Side-chain substitutions in a minibinder directed at ATP synthase subunit delta

A binder at this site had to cover a patch of aliphatic and aromatic side chains while also accommodating the histidine and two glutamates along its edge. The patch lay on a mostly helical surface of ATP synthase subunit delta from Eubacteriales, and the binder was a helical protein of 79 residues. All structures and binding effects described here were computed rather than measured.

Target sequence, possibly a single domain of the subunit: MKQIAINYGKVLFLLGIDRQDIKQTEEIWNGSEPLREAMNSPVVSGEAKKHLIEKIFPEKMQPFLKVVSEHHEEALLKEIFQSYEECYDDSHNIRRGILYYVEKPDEEQLALIEKRLCSQLKCSEVTLALESRPELVGGFVIRIGDLEIDRSLRGSINCLREKMARR

Starting binder sequence: RLEEVYEKLSPLFKDPESREVFDLIFKFLLSLISSGMSEVEFVERLLSIALDVFDLSDEEEESMRRIAREAIREFRRSQ

In silico complex, binder last:
């Protein structure tokens, strides 16, 4: 992620715009390739881009988007929103991670895992994205930032090898 | 006047990317003036955001705070 996109995202967080307006803006941007093409196009005039912003995006977001457009940084908007989310999560004590699985957990199992992680990490919320990793053989691995919790069958086998190599 | 605040602060942001981000903050807050934000609030918000976003030297930070305090004092006098 480019440093300027990080700084744009920090500014967006600090401007105090309602999160709902920011999320709606992100959904609009991510949901329309023709919009992205028009806003990134060098043949679309700056005035036309301003008009699009005024027609499509929430009013409270328009000044921010107009400045992004004036500096020709529309291509960074995805990274800007990602940086905003990191600021939001940090400020609300939210941790995000990935659960690598062999058999996909159901909603109840996932909720229990996330609840236990909240207690262990002493945070307000844990949200895990799910990713299939059959090479684990069984169980799961959780990564949250630098933390890794390995409860896989592959990990258990490796642990036994290490114990057998020691005295 | 807010233009004077810009002229006094912008030299602290010498690299192009830092200047671009400073311009973003300044222009966004300007849009709030027409919506009823006071000039004192403008300077207070500008200072708070800039100190949080930028890794300023102690000297740069002190200059920024000094300029902000002077501007706030002047705007309060004209209210």
């Amino acid at each position: 992620m480019k440093q300027i996109a990080i700084n744009y995202g920090k500014v967006l967080f600090l401007l105090g715009i309602d999160r709902q307006d920011i999320k709606q803006t992100e959904e609009i941007w991510n949901g329309s390739e023709p919009l992205r093409e028009a806003m990134n196009s060098p043949v679309v005039s700056g005035e036309a881009k301003k008009h699009l912003i005024e027609k499509i995006f929430p009013e409270k977001m328009q000044p921010f988007l107009k400045v992004v457009s004036e500096h020709h940084e529309e291509a960074l908007l995805k990274e800007i929103f990602q940086s905003y989310e990191e600021c939001y999560d940090d400020s609300h004590n939210i941790r995000r991670g990935i659960l690598y699985y062999v058999e996909k957990p159901d909603e109840e199992q996932l909720a229990l895992i996330e609840k236990r992680l909240c207690s262990q990490l002493k945070c307000s919320e844990v949200t895990l994205a799910l990713e299939s990793r059959p090479e684990l053989v069984g169980g799961f691995v959780i990564r949250i930032g630098d933390l890794e919790i390995d409860r896989s069958l592959r990990g258990s086998i490796n642990c036994l090898r290490e114990k057998m190599a020691r005295r | 006047r807010l233009e004077e605040v810009y002229e006094k602060l912008s030299p602290l942001f010498k690299d192009p990317e830092s200047r671009e981000v400073f311009d973003l903050i300044f222009k966004f807050l300007l849009s709030l003036i027409s919506s009823g934000m006071s000039e004192v609030e403008f300077v207070e918000r500008l200072l708070s955001i800039a100190l949080d976003v930028f890794d300023l030297s102690d000297e740069e930070e002190e200059s920024m705070r000094r300029i902000a305090r002077e501007a706030i004092r002047e705007f309060r006098r004209s209210q």

In the starting model, the binder's second helix supplied most of the interface. Its V21, L24, I25 and F28 lay across a surface that included target Y8, V11, L15, F64 and V67, while its E20 and K27 reached the polar edge at target E70, H71 and E73. The third helix added contacts with target N7, V11, L14 and L15. Each candidate was made from, and compared with, the working design, meaning the best design up to that point.

(1) Scoring L24→K + F28→L suggested much poorer binding to the target. Binder L24 had nestled among target Y8, V11, F64 and V67, and binder F28 had rested against target L15, I17, P63 and F64. The candidate could not be placed reliably. Burying a charged lysine in nonpolar surroundings was a plausible cost, although the two substitutions could not be judged separately.

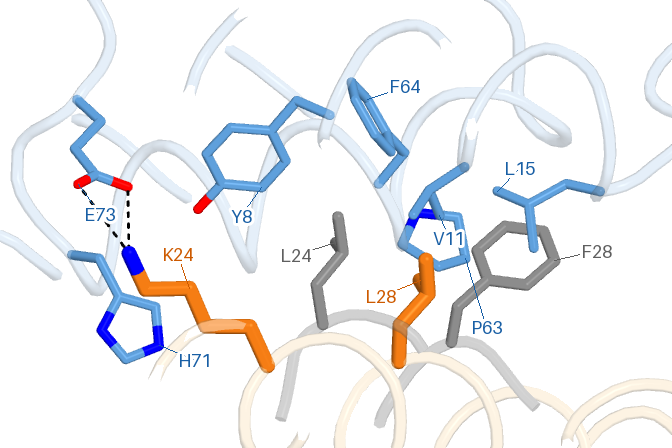
Binder L24→K + F28→L, with old side chains in gray, new ones in orange and target residues, including Y8, V11, L15 and F64, in blue. The close-ups each come from a single predicted structure, whose polar contacts are dashed; the text goes by what most predictions agree on, which may be fewer bonds.

(2) For K27→E, the predicted call was worse. Binder K27 had leaned on target V67 and formed a salt bridge with target E70. No dependable model of the new complex emerged, but replacing an attractive charge pair with two acids probably explained the loss. The starting sequence remained the working design.

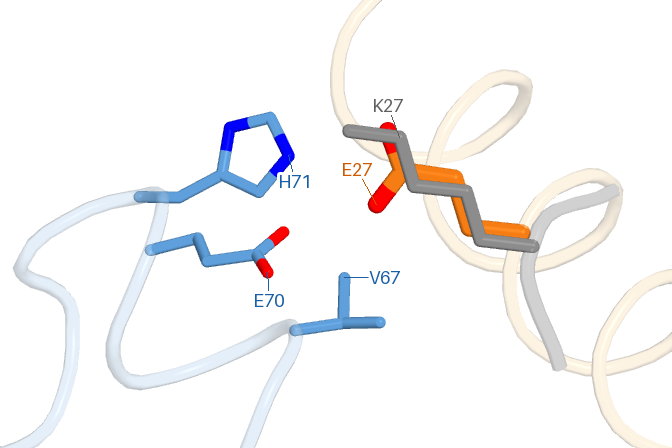
Binder K27→E beside target V67, E70 and H71.

(3) In the presence of E3→R + L32→M, predicted binding appeared enhanced. Neither position 3, in the binder's first helix, nor position 32, in its second, touched the target consistently before or after the change. Elsewhere, binder D23 came to rest against target H71 and gained a hydrogen bond to it. The benefit may therefore have been indirect, and it could not be assigned to either substitution. Both were carried into the working design.

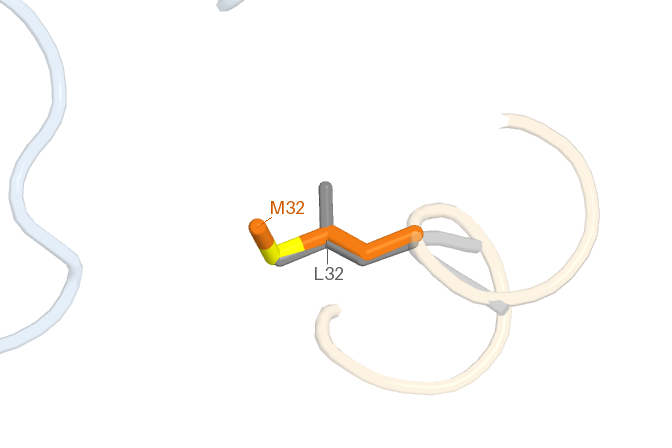
Binder L32→M, with no target residue near enough to be drawn.

(4) Carrying K8→R + K27→E, the binder was expected to bind the target far less readily. Position 8, in its first helix, had no stable target contact as either residue. Binder E27 still touched target V67, but now held a negative charge near target E70 where the salt bridge had been. Binder D23 lost its hold on target H71, while binder V21 gained a contact with target I4. Charge repulsion seemed the likeliest cause of the decline.

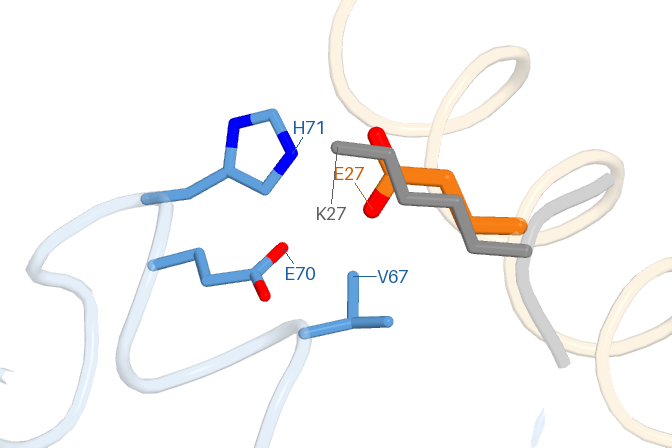
Binder K27→E with target V67, E70 and H71.

(5) When D23→K + L24→W was built into the binder, the target was predicted to find it a much looser partner. Binder D23 had hydrogen-bonded to target H71, though close to the like charge of target E70, and binder L24 had occupied the middle of the nonpolar patch. The new binding geometry was uncertain. Lysine might have eased the repulsion at the cost of the hydrogen bond, and tryptophan may have been too bulky for the leucine's place.

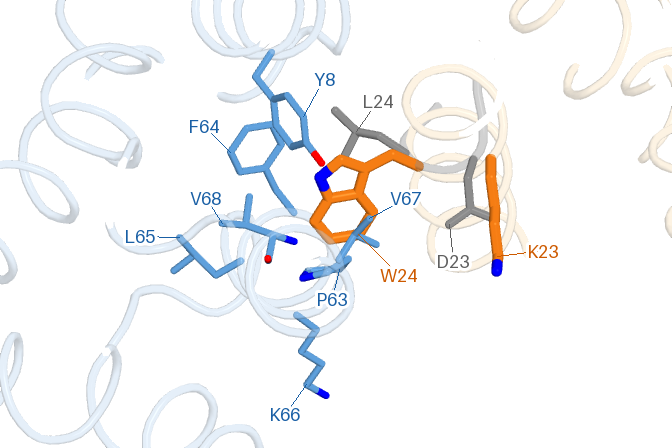
Binder D23→K + L24→W, laid onto the earlier design's pose, near target Y8, F64, K66 and V67.

(6) With E17→V + F28→R, predicted binding weakened sharply. Binder E17, early in the second helix, had touched target I4, and binder F28 had met only nonpolar target residues. The modelling did not settle on a bound arrangement. Arginine would presumably have found little there to compensate for burying its charge, though the valine could also have contributed.

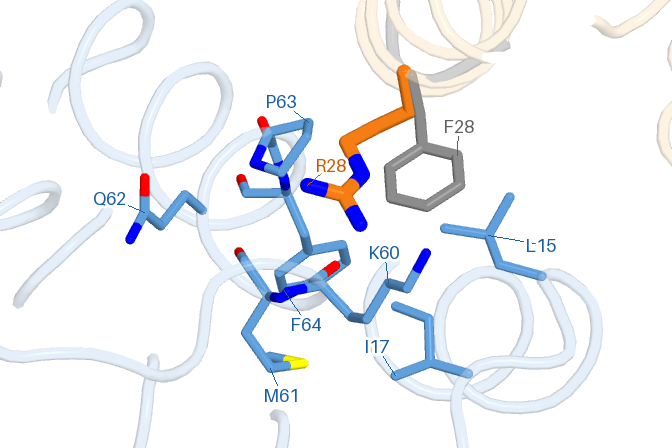
Binder F28→R, laid onto the earlier design's pose, among target L15, I17, P63 and F64.

(7) Evaluation of E17→A + F28→L predicted far poorer binding. Alanine shortened the binder side chain that had reached target I4, while leucine kept position 28 hydrophobic but replaced a flat ring with a shorter, branched group. Either change could have loosened the packing. Without a trustworthy model of the complex, their shares remained unresolved.

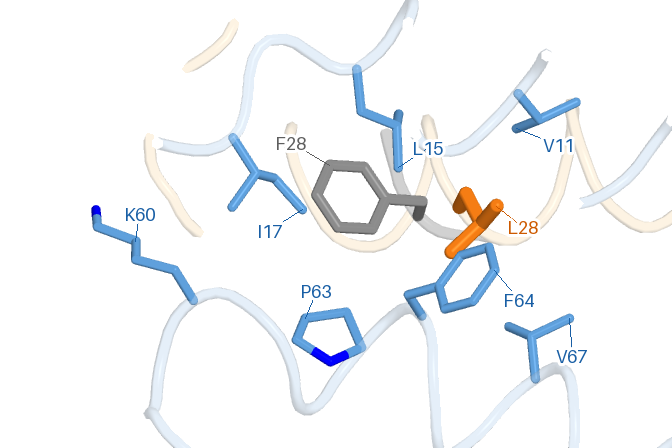
Binder F28→L with target residues including L15, I17, P63 and F64.

(8) For S31→A, the computed call was much worse. Binder S31, in the second helix, had lain against target P63 with no hydrogen bond to the target, and the alanine candidate could not be positioned with confidence. That contact did not explain so large an effect from removing a hydroxyl group.

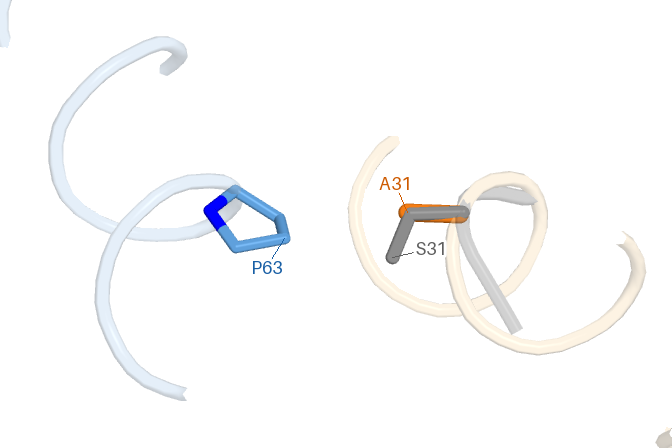
Binder S31→A, laid onto the earlier design's pose, next to target P63.

(9) In the presence of I49→V + D52→N, modelled binding appeared greatly diminished. Both binder residues belonged to the third helix and had pressed against target L14; their replacements' contacts could not be established. Valine removed a carbon and asparagine removed a charge, so thinner coverage of that leucine and altered electrostatics were both possible explanations.

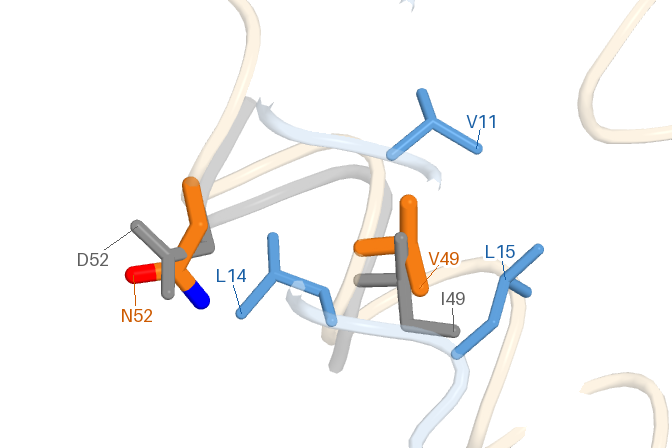
Binder I49→V + D52→N beside target V11, L14 and L15.

(10) Bearing L24→H + F28→V, the binder was predicted to engage the target much less readily. The original pair had together covered much of the nonpolar patch, and both had touched target F64. No convincing bound orientation was found for the candidate. Histidine brought polarity to this region, and valine offered less reach and a lower helix propensity, any of which could have hurt.

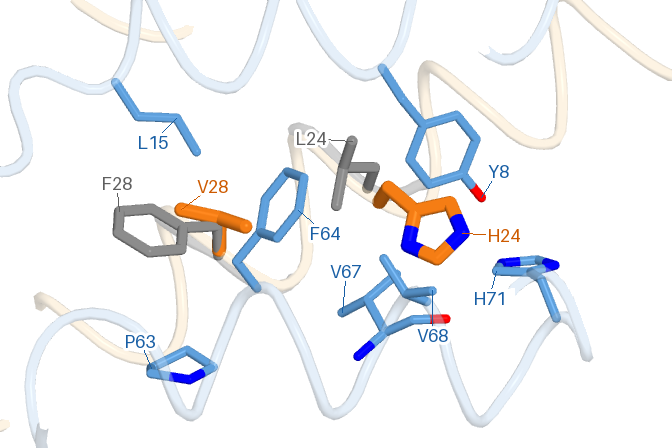
Binder L24→H + F28→V, laid onto the earlier design's pose, with target Y8, L15, F64 and V67.

(11) Once K27→R + I49→F was introduced, the binder was computed to be a far looser partner. Binder K27 had paired with target E70, and binder I49 had contacted target L14. The candidate's placement was too doubtful to interpret. Arginine preserved the positive charge, so the loss may have reflected its different geometry, the bulk of phenylalanine, or both.

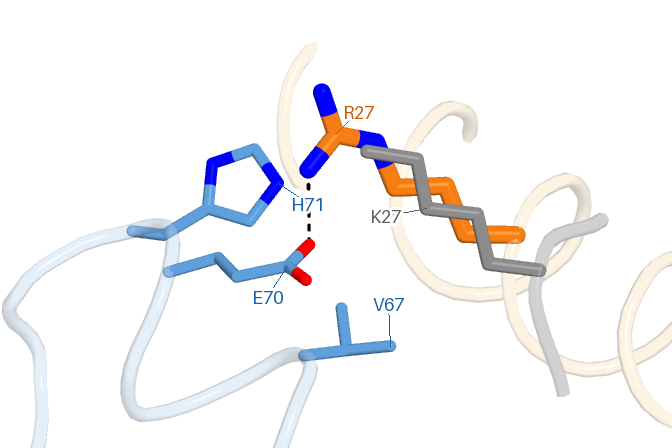
Binder K27→R near target V67, E70 and H71.

(12) With E17→V + L24→W, modelled binding weakened greatly. The substitutions altered the binder's contact with target I4 and its central contact with target Y8, V11, F64 and V67, and left no reliable picture of the interface. Crowding by tryptophan would fit both this result and candidate 5, but neither tested it alone.

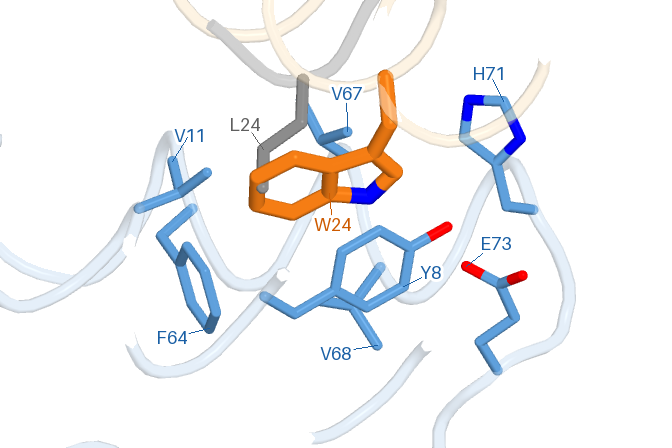
Binder L24→W among target residues including Y8, V11, F64 and V67.

(13) Scoring K27→E, now alone on the working design that contained R3 and M32, suggested much poorer binding. The lysine that had bridged to target E70 was gone, and the bound arrangement was again uncertain. This showed that the charge reversal could produce a large predicted loss without the K8→R of candidate 4.

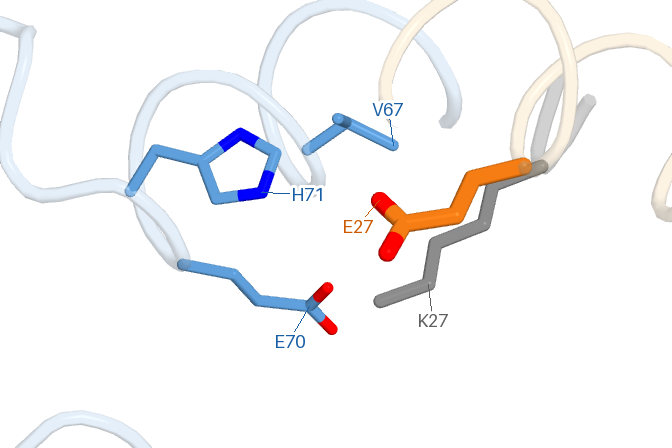
Binder K27→E alongside target V67, E70 and H71.

(14) For E20→Q + V21→I, the predicted call was far worse. Binder Q20 kept the hydrogen bond to target Y8 and the contacts with target I4 and H71. It shed the repulsion from target E73, but no longer packed against that residue or Y8. Binder I21 added target I4 to the valine's contacts with target N7 and Y8. Meanwhile, binder D23 parted from target H71, and binder K27 from target V67. The lost packing apparently outweighed any electrostatic relief.

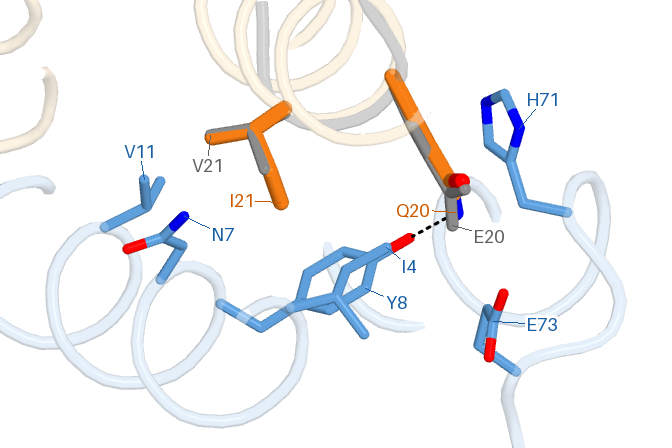
Binder E20→Q + V21→I with target I4, N7, Y8, H71 and E73.

(15) In the presence of E20→Q + L24→A, computed binding appeared severely diminished. Binder Q20 again retained the hydrogen bond to target Y8 while losing packing against target Y8 and E73. Binder A24 reached only target V67, giving up Y8, V11 and F64, and binder D23 no longer packed against target H71. An underfilled hydrophobic centre was a reasonable inference, although the glutamine may have shared responsibility.

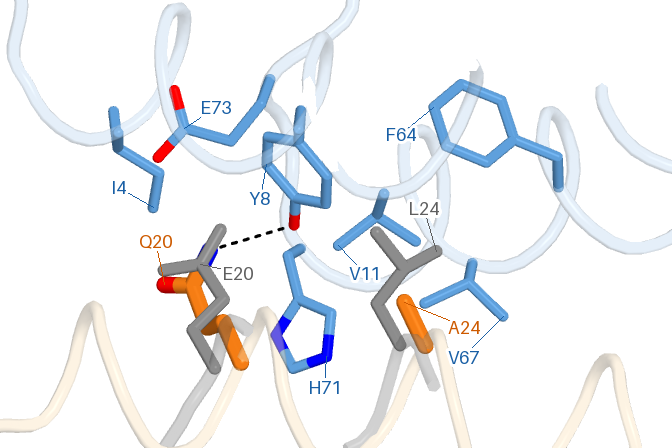
Binder E20→Q + L24→A near target Y8, V11, F64, V67 and H71.

(16) Given F28→M, the binder was predicted to bind the target far more readily. Binder M28 retained contact with target L15, P63 and F64 but not with target I17. Binder M32 now settled against target L15, and binder R45, in the third helix, hydrogen-bonded to the backbone of target L14 as well as L15. The flexible, unbranched methionine may have preserved hydrophobic coverage while letting neighbouring residues fit more closely. This substitution joined the working design.

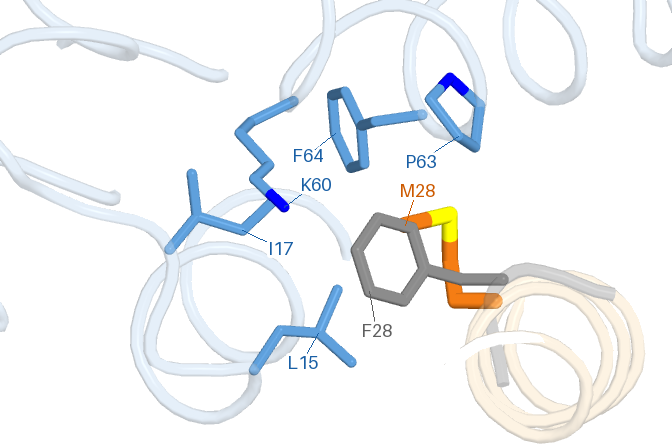
Binder F28→M among target L15, I17, K60, P63 and F64.

(17) When V21→L was engineered into this binder, the target was expected to find it a much looser partner. Binder V21 had sat against target N7 and Y8, and no credible placement was obtained with leucine. Because both residues are hydrophobic, size or shape seemed the likelier problem, consistent with the result for the isoleucine-containing candidate 14.

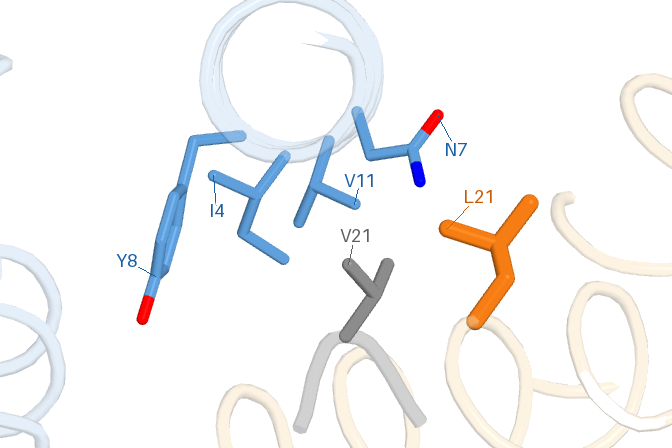
Binder V21→L beside target I4, N7, Y8 and V11.

(18) With S31→A + D52→Q, predicted binding held roughly steady. Binder A31 still met target P63, and binder Q52 still met target L14. S31→A alone had fared very poorly in candidate 8, so its effect apparently depended on context, whether M28 or Q52, or reflected variability in the predictions. Neither substitution was retained.

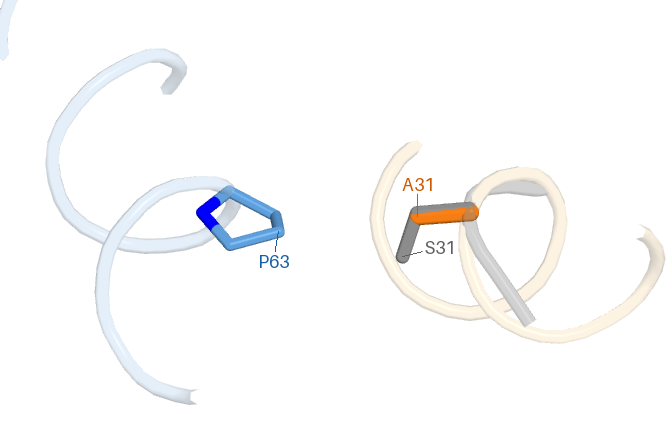
Binder S31→A next to target P63.

The best design overall was candidate 16, which differed from the start by E3→R + F28→M + L32→M. It was predicted to bind far better than the starting binder, and its interface was modelled with confidence.

Final binder sequence: RLREVYEKLSPLFKDPESREVFDLIFKMLLSMISSGMSEVEFVERLLSIALDVFDLSDEEEESMRRIAREAIREFRRSQ

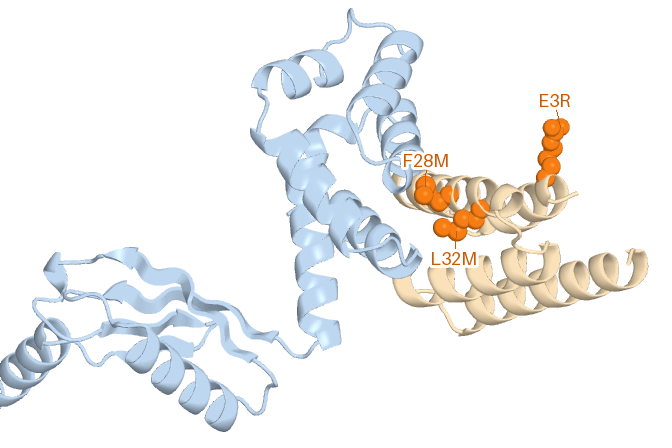
The whole final complex, with the target in pale blue, the binder in pale orange and the side chains changed by E3→R + F28→M + L32→M as orange spheres.

Taken together, the predictions favored a binder helix with closely sized hydrophobic side chains: valine at 21 against target N7 and Y8, leucine at 24 among target Y8, V11, F64 and V67, and methionine at 28 against target L15, P63 and F64. That methionine was the only substitution to bring a gain when tested alone. Binder M32 extended the coverage of target L15, although its contribution was never separated from that of binder R3.

At the polar edge, the predictions favored binder K27 opposite target E70, with binder E20 and D23 hydrogen-bonding to target Y8 and H71, respectively. The third helix completed the interface, its R45 reaching the target backbone and its I49, D52 and V53 covering the region around target V11 and L14. The clearest things to avoid were an acid at binder position 27 and leucine at 21. Paired substitutions also argued, less directly, against charged, polar, very small or very large residues at 24, against arginine or branched aliphatic residues at 28, and against giving up packing at 20 merely to remove a like charge.